Design review of a minibinder against a bacterial ACT domain-containing protein

Target sequence: MQSERLTEFSIYLAQRPGELAGLLEASAAAGVNIHGLCVTEYKDKGLVRLIAEPEEAMRHVCESMVESGVGPVVESPVIAFDIENRPGALRDVAVGLADARINIQYVYFTTPSPGRGSRAVIRVDDLTRGVEAINALEWPDHAVK

Starting binder, 65 residues: MKKEEIILYLKGFRLEFPLDGSKKPYLNNDKPGKKKLSKEVKKEVKKFIKEVPPEYAEIFKEFVK

Here is the predicted structure of the unmutated complex.
């Protein structure tokens, strides 16, 4: 498997109607394309995690939002890799990472692009070991090879 | 960003946290030695630590104490 490091933006929003829509509108106005998005609630806030292009344009959006009182925002590295859209593909990844003793903190997916399927976006407890483990993964149903 | 850093954006500043252990956190892309983490900045970071998931909290705890 081929993997790469990407920048993830994590944005904390007030739990009010329209807060996410406002973020997405600002992103679109800046010409940002969001490839992957995960929205969860943590305590009394909305936590938006996203992967976007151009990354620098998204950074400017985030800086502007924080200046206006939204946030905080965290940038952190995550691992993206191609994953087949088939039954058992995620299981194969999860088993392979467990065998390598890599803890998965969360996973979400990107939208597909021309000539490429969806990518998995994963945060692990050790980025360097995570990249190595993912790049080295073989997907046996059993302990073969 | 391909660097091994976490970047925290707070009101009026940002902090950069190298994950490779090479340097201490630094403020607003400041020149080395120009600014210190003020009591106000540390207070805001400590407040944030209490409200976020462990994957962020553990990193930020290390750099404010």
């Amino acid at each position: 498997m081929q993997s790469e490091r990407l920048t993830e933006f994590s944005i904390y929003l007030a739990q009010r109607p329209g807060e996410l829509a406002g973020l997405l509108e600002a992103s679109a106005a800046a010409g940002v394309n969001i490839h992957g998005l995960c929205v969860t609630e943590y305590k009394d806030k909305g936590l938006v995690r996203l992967i976007a292009e151009p990354e620098e344009a998204m950074r400017h959006v985030c800086e502007s939002m924080v200046e206006s009182g939204v946030g905080p925002v965290v940038e952190s590295p995550v691992i993206a890799f191609d994953i087949e859209n088939r039954p058992g593909a995620l299981r194969d990844v999860a088993v392979g990472l467990a065998d390598a003793r890599i803890n998965i903190q969360y996973v979400y997916f990107t939208t597909p692009s021309p000539g490429r399927g969806s990518r998995a976006v994963i945060r692990v407890d050790d980025l360097t070991r995570g990249v190595e483990a993912i790049n080295a993964l073989e997907w046996p149903d059993h302990a073969v090879k | 960003m391909k660097k091994e850093e976490i970047i925290l954006y707070l009101k009026g500043f940002r902090l950069e946290f190298p994950l490779d252990g090479s340097k201490k956190p630094y403020l607003n892309n400041d020149k080395p030695g120009k600014k210190k983490l003020s009591k106000e900045v540390k207070k805001e970071v400590k407040k944030f630590i209490k409200e976020v998931p462990p994957e962020y909290a553990e990193i930020f705890k290390e750099f404010v104490k």

All structures and effects on binding described here come from computation, not from experiment.

Round 1 applies I7->R + E55->Q to the starting binder, the first reference. I7, in the binder's first strand, lies against target E75 and hydrogen-bonds to it backbone to backbone, while E55, in the second helix, forms a salt bridge with target R49 and rests on R123. Predicted binding holds steady, and the reference stays. R7 keeps the backbone bond and adds a salt bridge to E75, but sits near the like charge of target R59. Q55 loses the R49 bridge, so gains and losses may cancel.

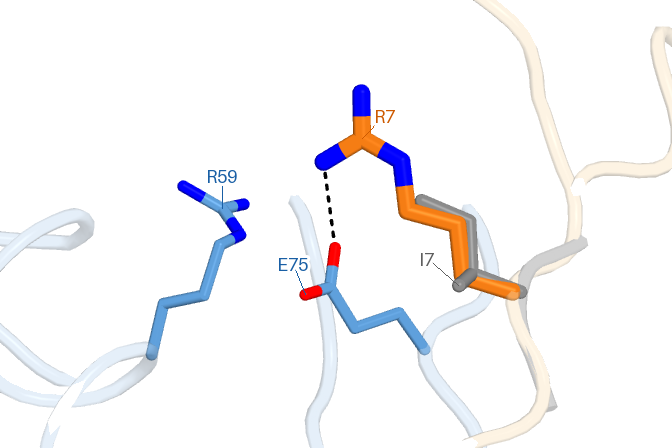
I7->R beside target R59 and E75, with the old side chain in gray, the new one in orange and target residues in blue. Each close-up shows one of several predicted models, with close polar atoms joined by dashes; only those that persist from model to model count as bonds in the text.

Round 2 makes L8->I + F60->Y. Binder L8, in the first strand, grazes target P72, V73 and V74, and F60, in the second helix, grazes V74. The variant is predicted to engage the target about as tightly as the reference and is not kept. I8 settles against V74 while Y60 makes no lasting contact, plausibly an even trade at this hydrophobic spot.

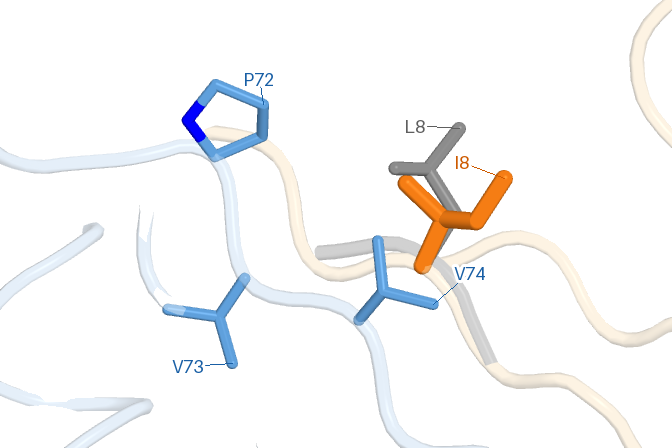
L8->I beside target P72, V73 and V74.

Round 3 tests K2->E + E51->D. K2, in the binder's opening loop, brushes target R5, and E51, in the first helix, brushes target Y42, K43 and K45. This variant is expected to bind on par with the reference, which stands. E2 has no consistent partner, and D51 only skims target Y12, Y42 and K43. Binder V52 gains a backbone hydrogen bond to Y42 and binder P54 meets the same residue, without evident benefit.

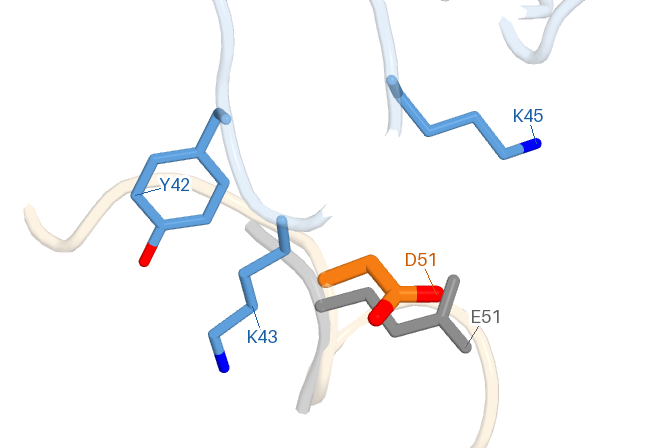
E51->D beside target Y42, K43 and K45.

Round 4 is Y56->W, in the binder's second helix, where the tyrosine hydrogen-bonds to target S10 and R49 and lies against V74 and R123. The computed verdict for binding is no real change, so tyrosine stays. W56 gives up the hydrogen bonds but covers target V74, S76 and R123. The larger ring probably makes up in surface what it loses in polar contact.

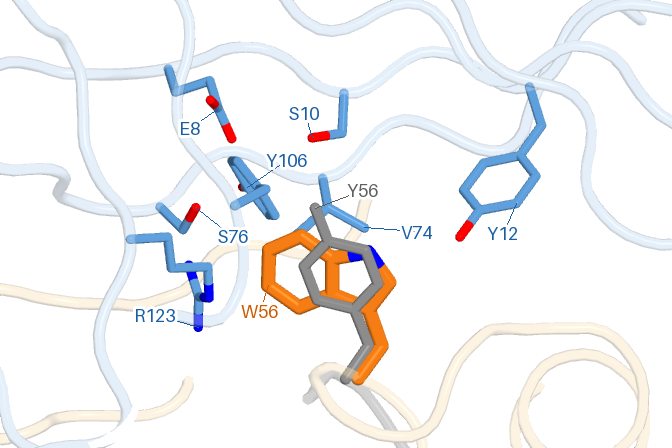
Y56->W among target residues including S10, V74, S76 and R123.

Round 5 combines K43->E + E51->D in the binder's first helix. Binder K43 has no regular contact with the target, and E51 lies lightly against target Y42, K43 and K45. Predicted binding is stronger than that of the reference, and both mutations are carried forward. E43 stays off the interface and D51 remains marginal, while binder V52 trades its contact with target Y12 for a backbone hydrogen bond to Y42. That bond also appears in earlier rounds without a gain. A more negative binder may suit the nearby target lysines, but neither mutation is isolated.

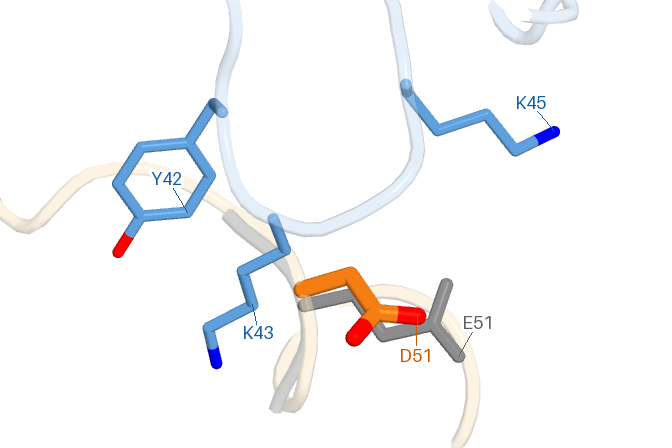
E51->D beside target Y42, K43 and K45.

Round 6 introduces E5->V in the binder's first strand, where the glutamate only skirts target E75, S76 and P77. Taken on its own, the mutation appears to weaken predicted binding and is dropped. V5 skirts the same residues, and binder V52 regains target Y12, so the contacts do not explain the loss.

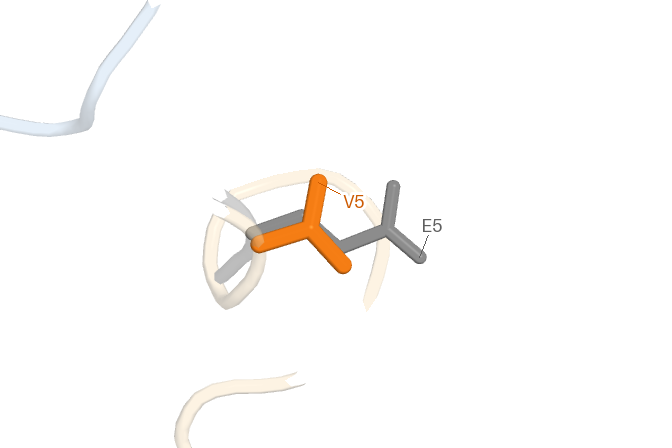
E5->V, with no target residue close enough to be drawn.

Round 7 tries Y9->Q in the same strand. Binder Y9 lies across target E63, V73 and E75, with a hydrogen bond to E75 and a backbone bond to V73. Modelled binding deteriorates, and the reference is unchanged. Q9 keeps the backbone bond and touches target E63, V66 and V73, but loses E75 altogether. The tyrosine probably matters because its ring fills the space between the target's helix and strand while its hydroxyl can bond to the glutamate.

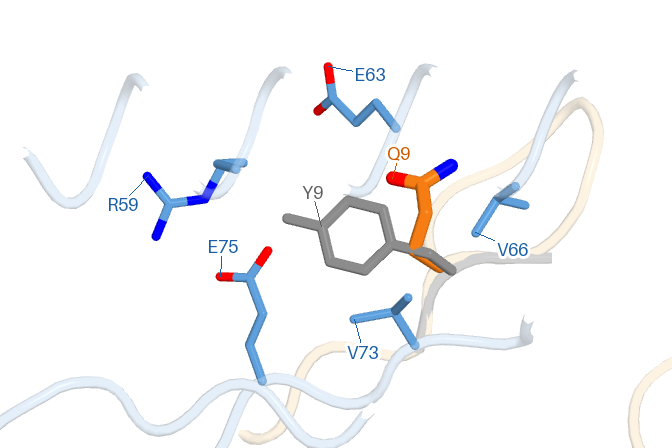
Y9->Q beside target R59, E63, V66, V73 and E75.

Round 8 pairs Y9->L + R14->W. Binder Y9 holds the contacts just described, and R14, in the second strand, forms a salt bridge with target E63. The variant is predicted to engage the target far less tightly than the reference and is discarded. It cannot be placed reliably on the target, so its contacts are unknown. Removing both the tyrosine and the bridge may undo this side of the interface, though their shares cannot be separated here.

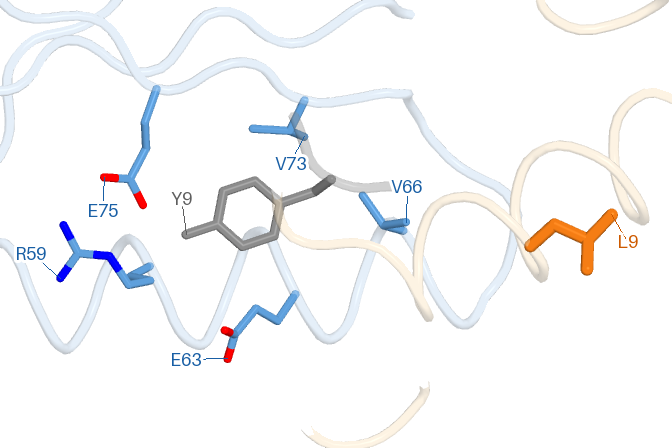
Y9->L near target R59, E63, V66, V73 and E75, with the variant laid onto the earlier design's pose.

Round 9 makes I7->F, at the binder residue that pairs with the backbone of target E75 and leans on it. Binding is expected to be weaker than for the reference, so isoleucine stays. F7 retains both interactions, leaving the contacts silent on the cause. A bulky ring may fit this strand position less well than a beta-branched side chain.

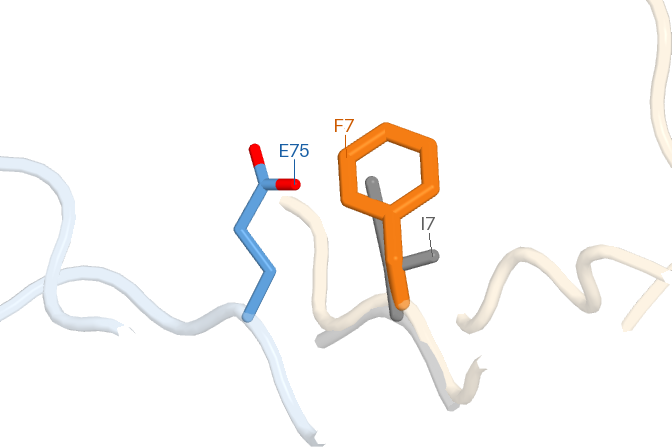
I7->F beside target E75.

Round 10 tests K36->P + Y56->D. K36 sits in a binder loop clear of the target, while Y56 in this reference hydrogen-bonds to target S10 and lies against V74 and R123. The computed verdict for binding is improvement, and the pair becomes the new reference. D56 forms salt bridges with target R49 and R123 and hydrogen-bonds to Y12, and binder V52 and I59 gain contact with Y12 and R123 respectively. Elsewhere, binder K11 and G12 lose target E67, and R14 loses its E63 bridge. A carboxylate between two arginines is the likeliest source of the gain, but P36, though it makes no contact, could help by stiffening its loop.

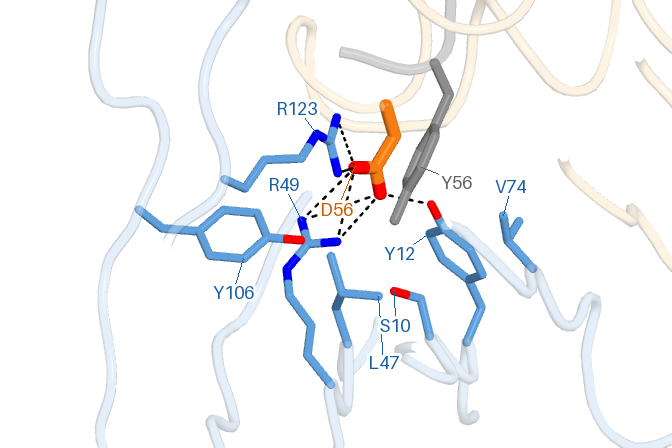
Y56->D among target residues including Y12, R49, V74 and R123.

Round 11 examines Y9->L alone. Binder Y9 now lies against target E63, V66, V73 and E75, with its bonds to V73 and E75 intact. Predicted binding is weaker than that of the reference, and the mutation is rejected. L9 keeps the backbone bond and touches target C62, E63 and V73, but lets go of V66 and E75. Both a polar and a greasy replacement lose E75, suggesting that the site wants tyrosine's combination of ring and hydroxyl.

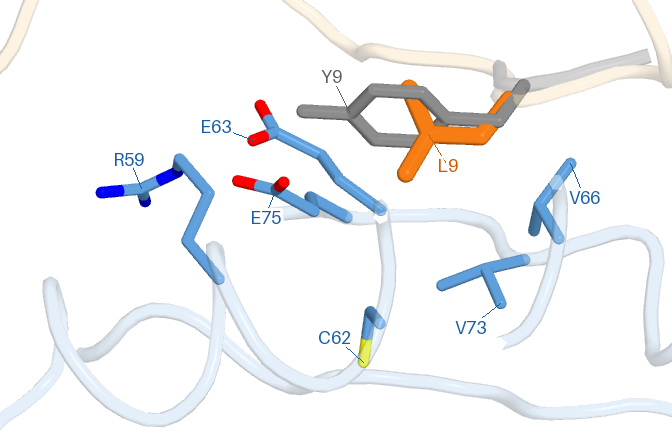
Y9->L among target residues including C62, E63, V66, V73 and E75.

Round 12 applies L8->A + D56->Q. Binder L8 has only glancing contact with target P72, V73 and V74, while D56 bridges target R49 and R123 and bonds to Y12. Together, the mutations appear to weaken predicted binding greatly, and neither is kept. The binder adopts a different pose, with A8 out of contact. Q56 hydrogen-bonds to target S10 and Y12 and touches V74, but forms neither salt bridge. The lost charge is a plausible cause, although trimming L8 may also loosen the binder's own packing.

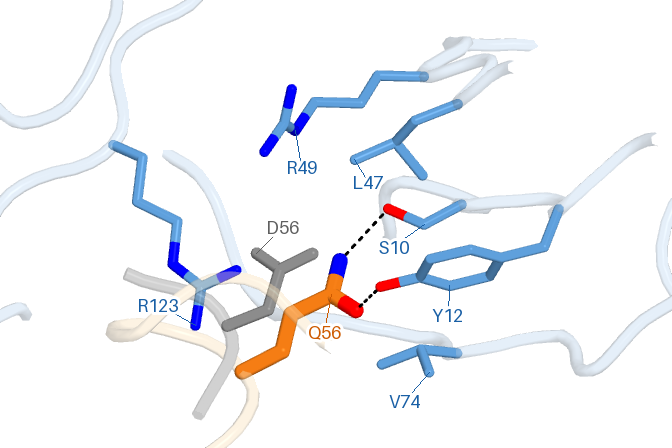
D56->Q among target residues including S10, Y12, R49, V74 and R123.

Round 13 makes I6->V + P54->E. Binder I6, in the first strand, rests on target S76, and P54, at the start of the second helix, rests on target Y42. Modelled binding deteriorates, and the reference stands. V6 only skims target V74 through P77, and E54 loses Y42. Binder F48 and I59 also lose target Y12 and R123 respectively, although R14 regains its E63 bridge and P53 reaches Y12. Both mutations remove nonpolar contact, so either could be responsible.

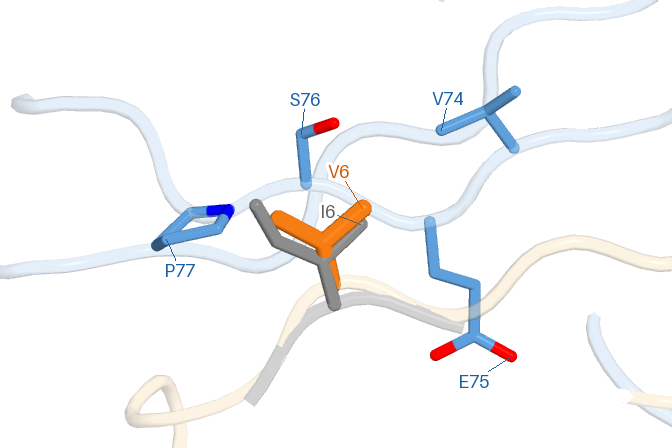
I6->V beside target V74, E75, S76 and P77.

Round 14 tries L19->I + I59->Q. L19, in a binder loop, lies against target P77, and I59, in the second helix, lies against target R123. The variant is predicted to engage the target about as tightly as the reference and is not carried forward. I19 still meets P77, while Q59 stays on R123 and hydrogen-bonds to it and to target S76. Binder K11 and G12 also recover target E67. The new bonds may merely repay the cost of taking polar groups out of water.

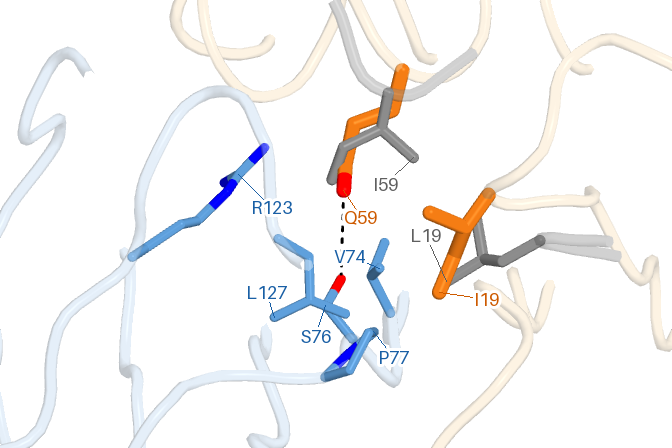
L19->I + I59->Q beside target V74, S76, P77, R123 and L127.

Round 15 introduces G33->I in a binder loop, where the glycine has no regular contact with the target. Binding is expected to be weaker than for the reference, so glycine stays. I33 makes no contact either, but binder I59 and F60 lose target R123 and V74 respectively, while D51 gains target K45. The loop may need glycine's backbone freedom to position the rest of the binder.

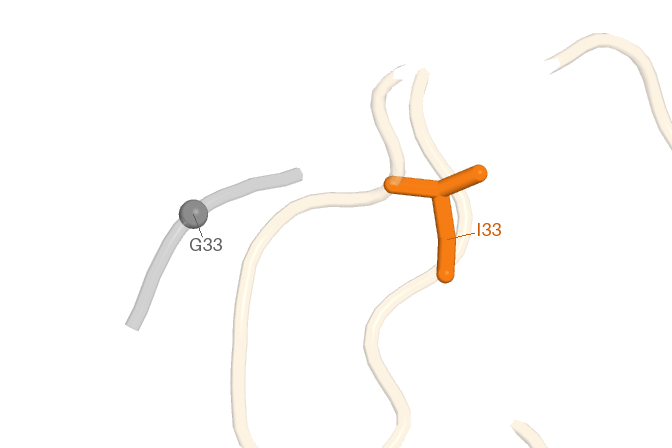
G33->I, with the old binder laid onto the new pose and no target residue close enough to be drawn.

Round 16 combines I7->K + Y9->Q. Binder I7 pairs with and leans on target E75, and Y9 spans target E63, V66, V73 and E75. The computed verdict for binding is impairment, and the reference is retained. Both backbone bonds survive, but K7 sits near positively charged target R59 without bridging to E75, and Q9 again loses E75. Binder P54 and I59 lose their contacts too, while K11 and R14 regain target E67 and E63. Since Y9->Q is unfavorable by itself in round 7, the lysine's share is unclear.

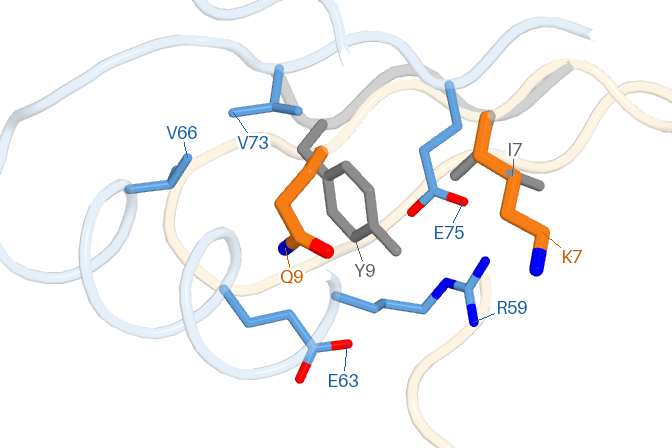
I7->K + Y9->Q beside target R59, E63, V66, V73 and E75.

Round 17 is K34->R, at a binder loop residue with no regular target contact. Predicted binding is stronger than that of the reference, and the variant takes its place. R34 keeps the positive charge and also stays off the target, so the contacts offer no explanation. Any benefit is presumably indirect, perhaps through the loop's shape.

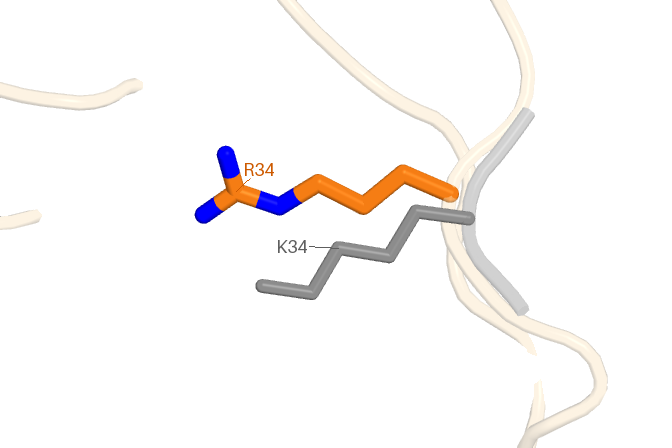
K34->R, with no target residue close enough to be drawn.

Round 18 isolates I6->V, where the binder's isoleucine rests on target S76. Taken on its own, the mutation appears to weaken predicted binding and is dropped. V6 still meets S76 here, but with one carbon fewer it probably fills the space less well. This suggests that it also contributes to the loss in round 13.

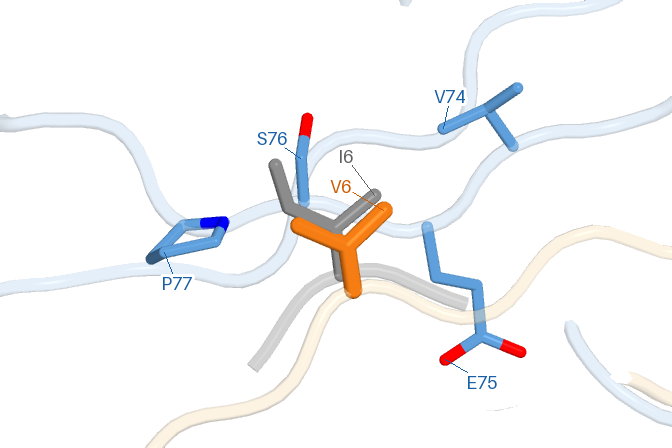
I6->V beside target V74, E75, S76 and P77.

Round 19 tests E58->K in the binder's second helix, where the glutamate brushes target Q105. Modelled binding deteriorates, and glutamate stays. K58 only brushes target Q105 and D125, forming no salt bridge. These light contacts explain little, but a positive charge may be unwelcome on a helix that faces target R49 and R123.

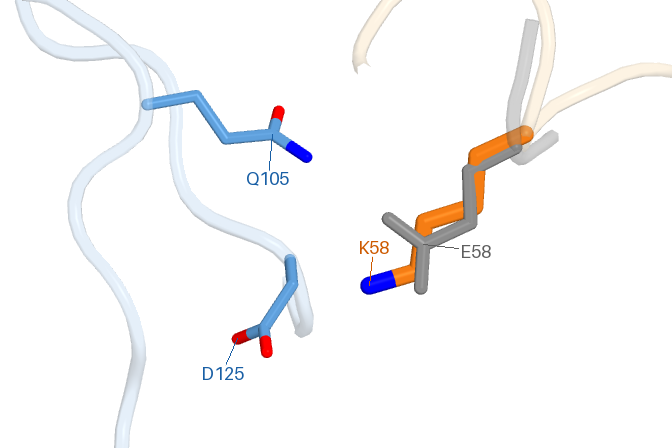
E58->K beside target Q105 and D125.

The best design overall is the round 17 variant, carrying K34->R + K36->P + K43->E + E51->D + Y56->D. It is predicted to bind far better than the starting binder, with a confidently modelled interface.

Final binder: MKKEEIILYLKGFRLEFPLDGSKKPYLNNDKPGRKPLSKEVKEEVKKFIKDVPPEDAEIFKEFVK

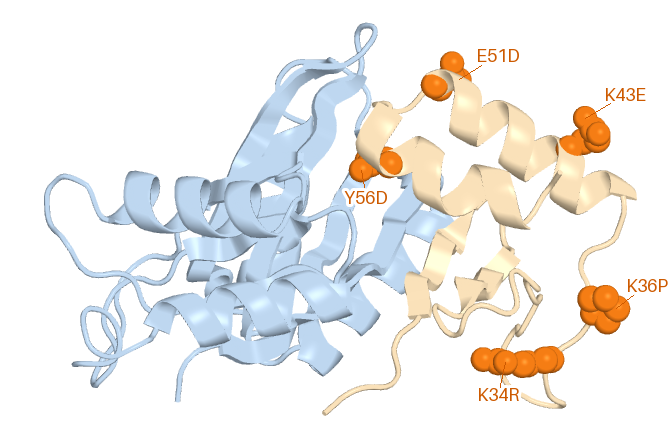
The final complex, with the target in pale blue, the binder in pale orange and the side chains that differ from the start as orange spheres.

For this target, the predictions favor a binder strand that pairs with the backbone of target V73 and E75 through binder positions 9 and 7. Tyrosine is preferred at 9, where it spans target E63 and V66 and bonds to E75. Isoleucine is preferred over valine at 6, against target S76, and over phenylalanine at 7. Leucine or isoleucine appears acceptable at 8.

The predictions also favor an acidic second helix facing the target's arginines, with binder E55 bridging to R49 and D56 to both R49 and R123, although D56 is never tested alone. Nonpolar contacts surround these regions in the final model: binder L10, F48 and V52 cover target P72 and Y12, binder P53 and P54 sit on target Y42, binder F60 meets target V74, and binder L19 meets target P77. Position 59, against target R123, appears to accept isoleucine or glutamine.

The changes to avoid, on these predictions, are replacing binder Y9 with glutamine or leucine, shortening I6, placing valine at 5, phenylalanine at 7, isoleucine at 33 or lysine at 58, and neutralizing D56 while trimming L8. Binder R34, P36 and E43 are worth retaining even though they make no lasting contact with the target, since each belongs to a variant with better predicted binding.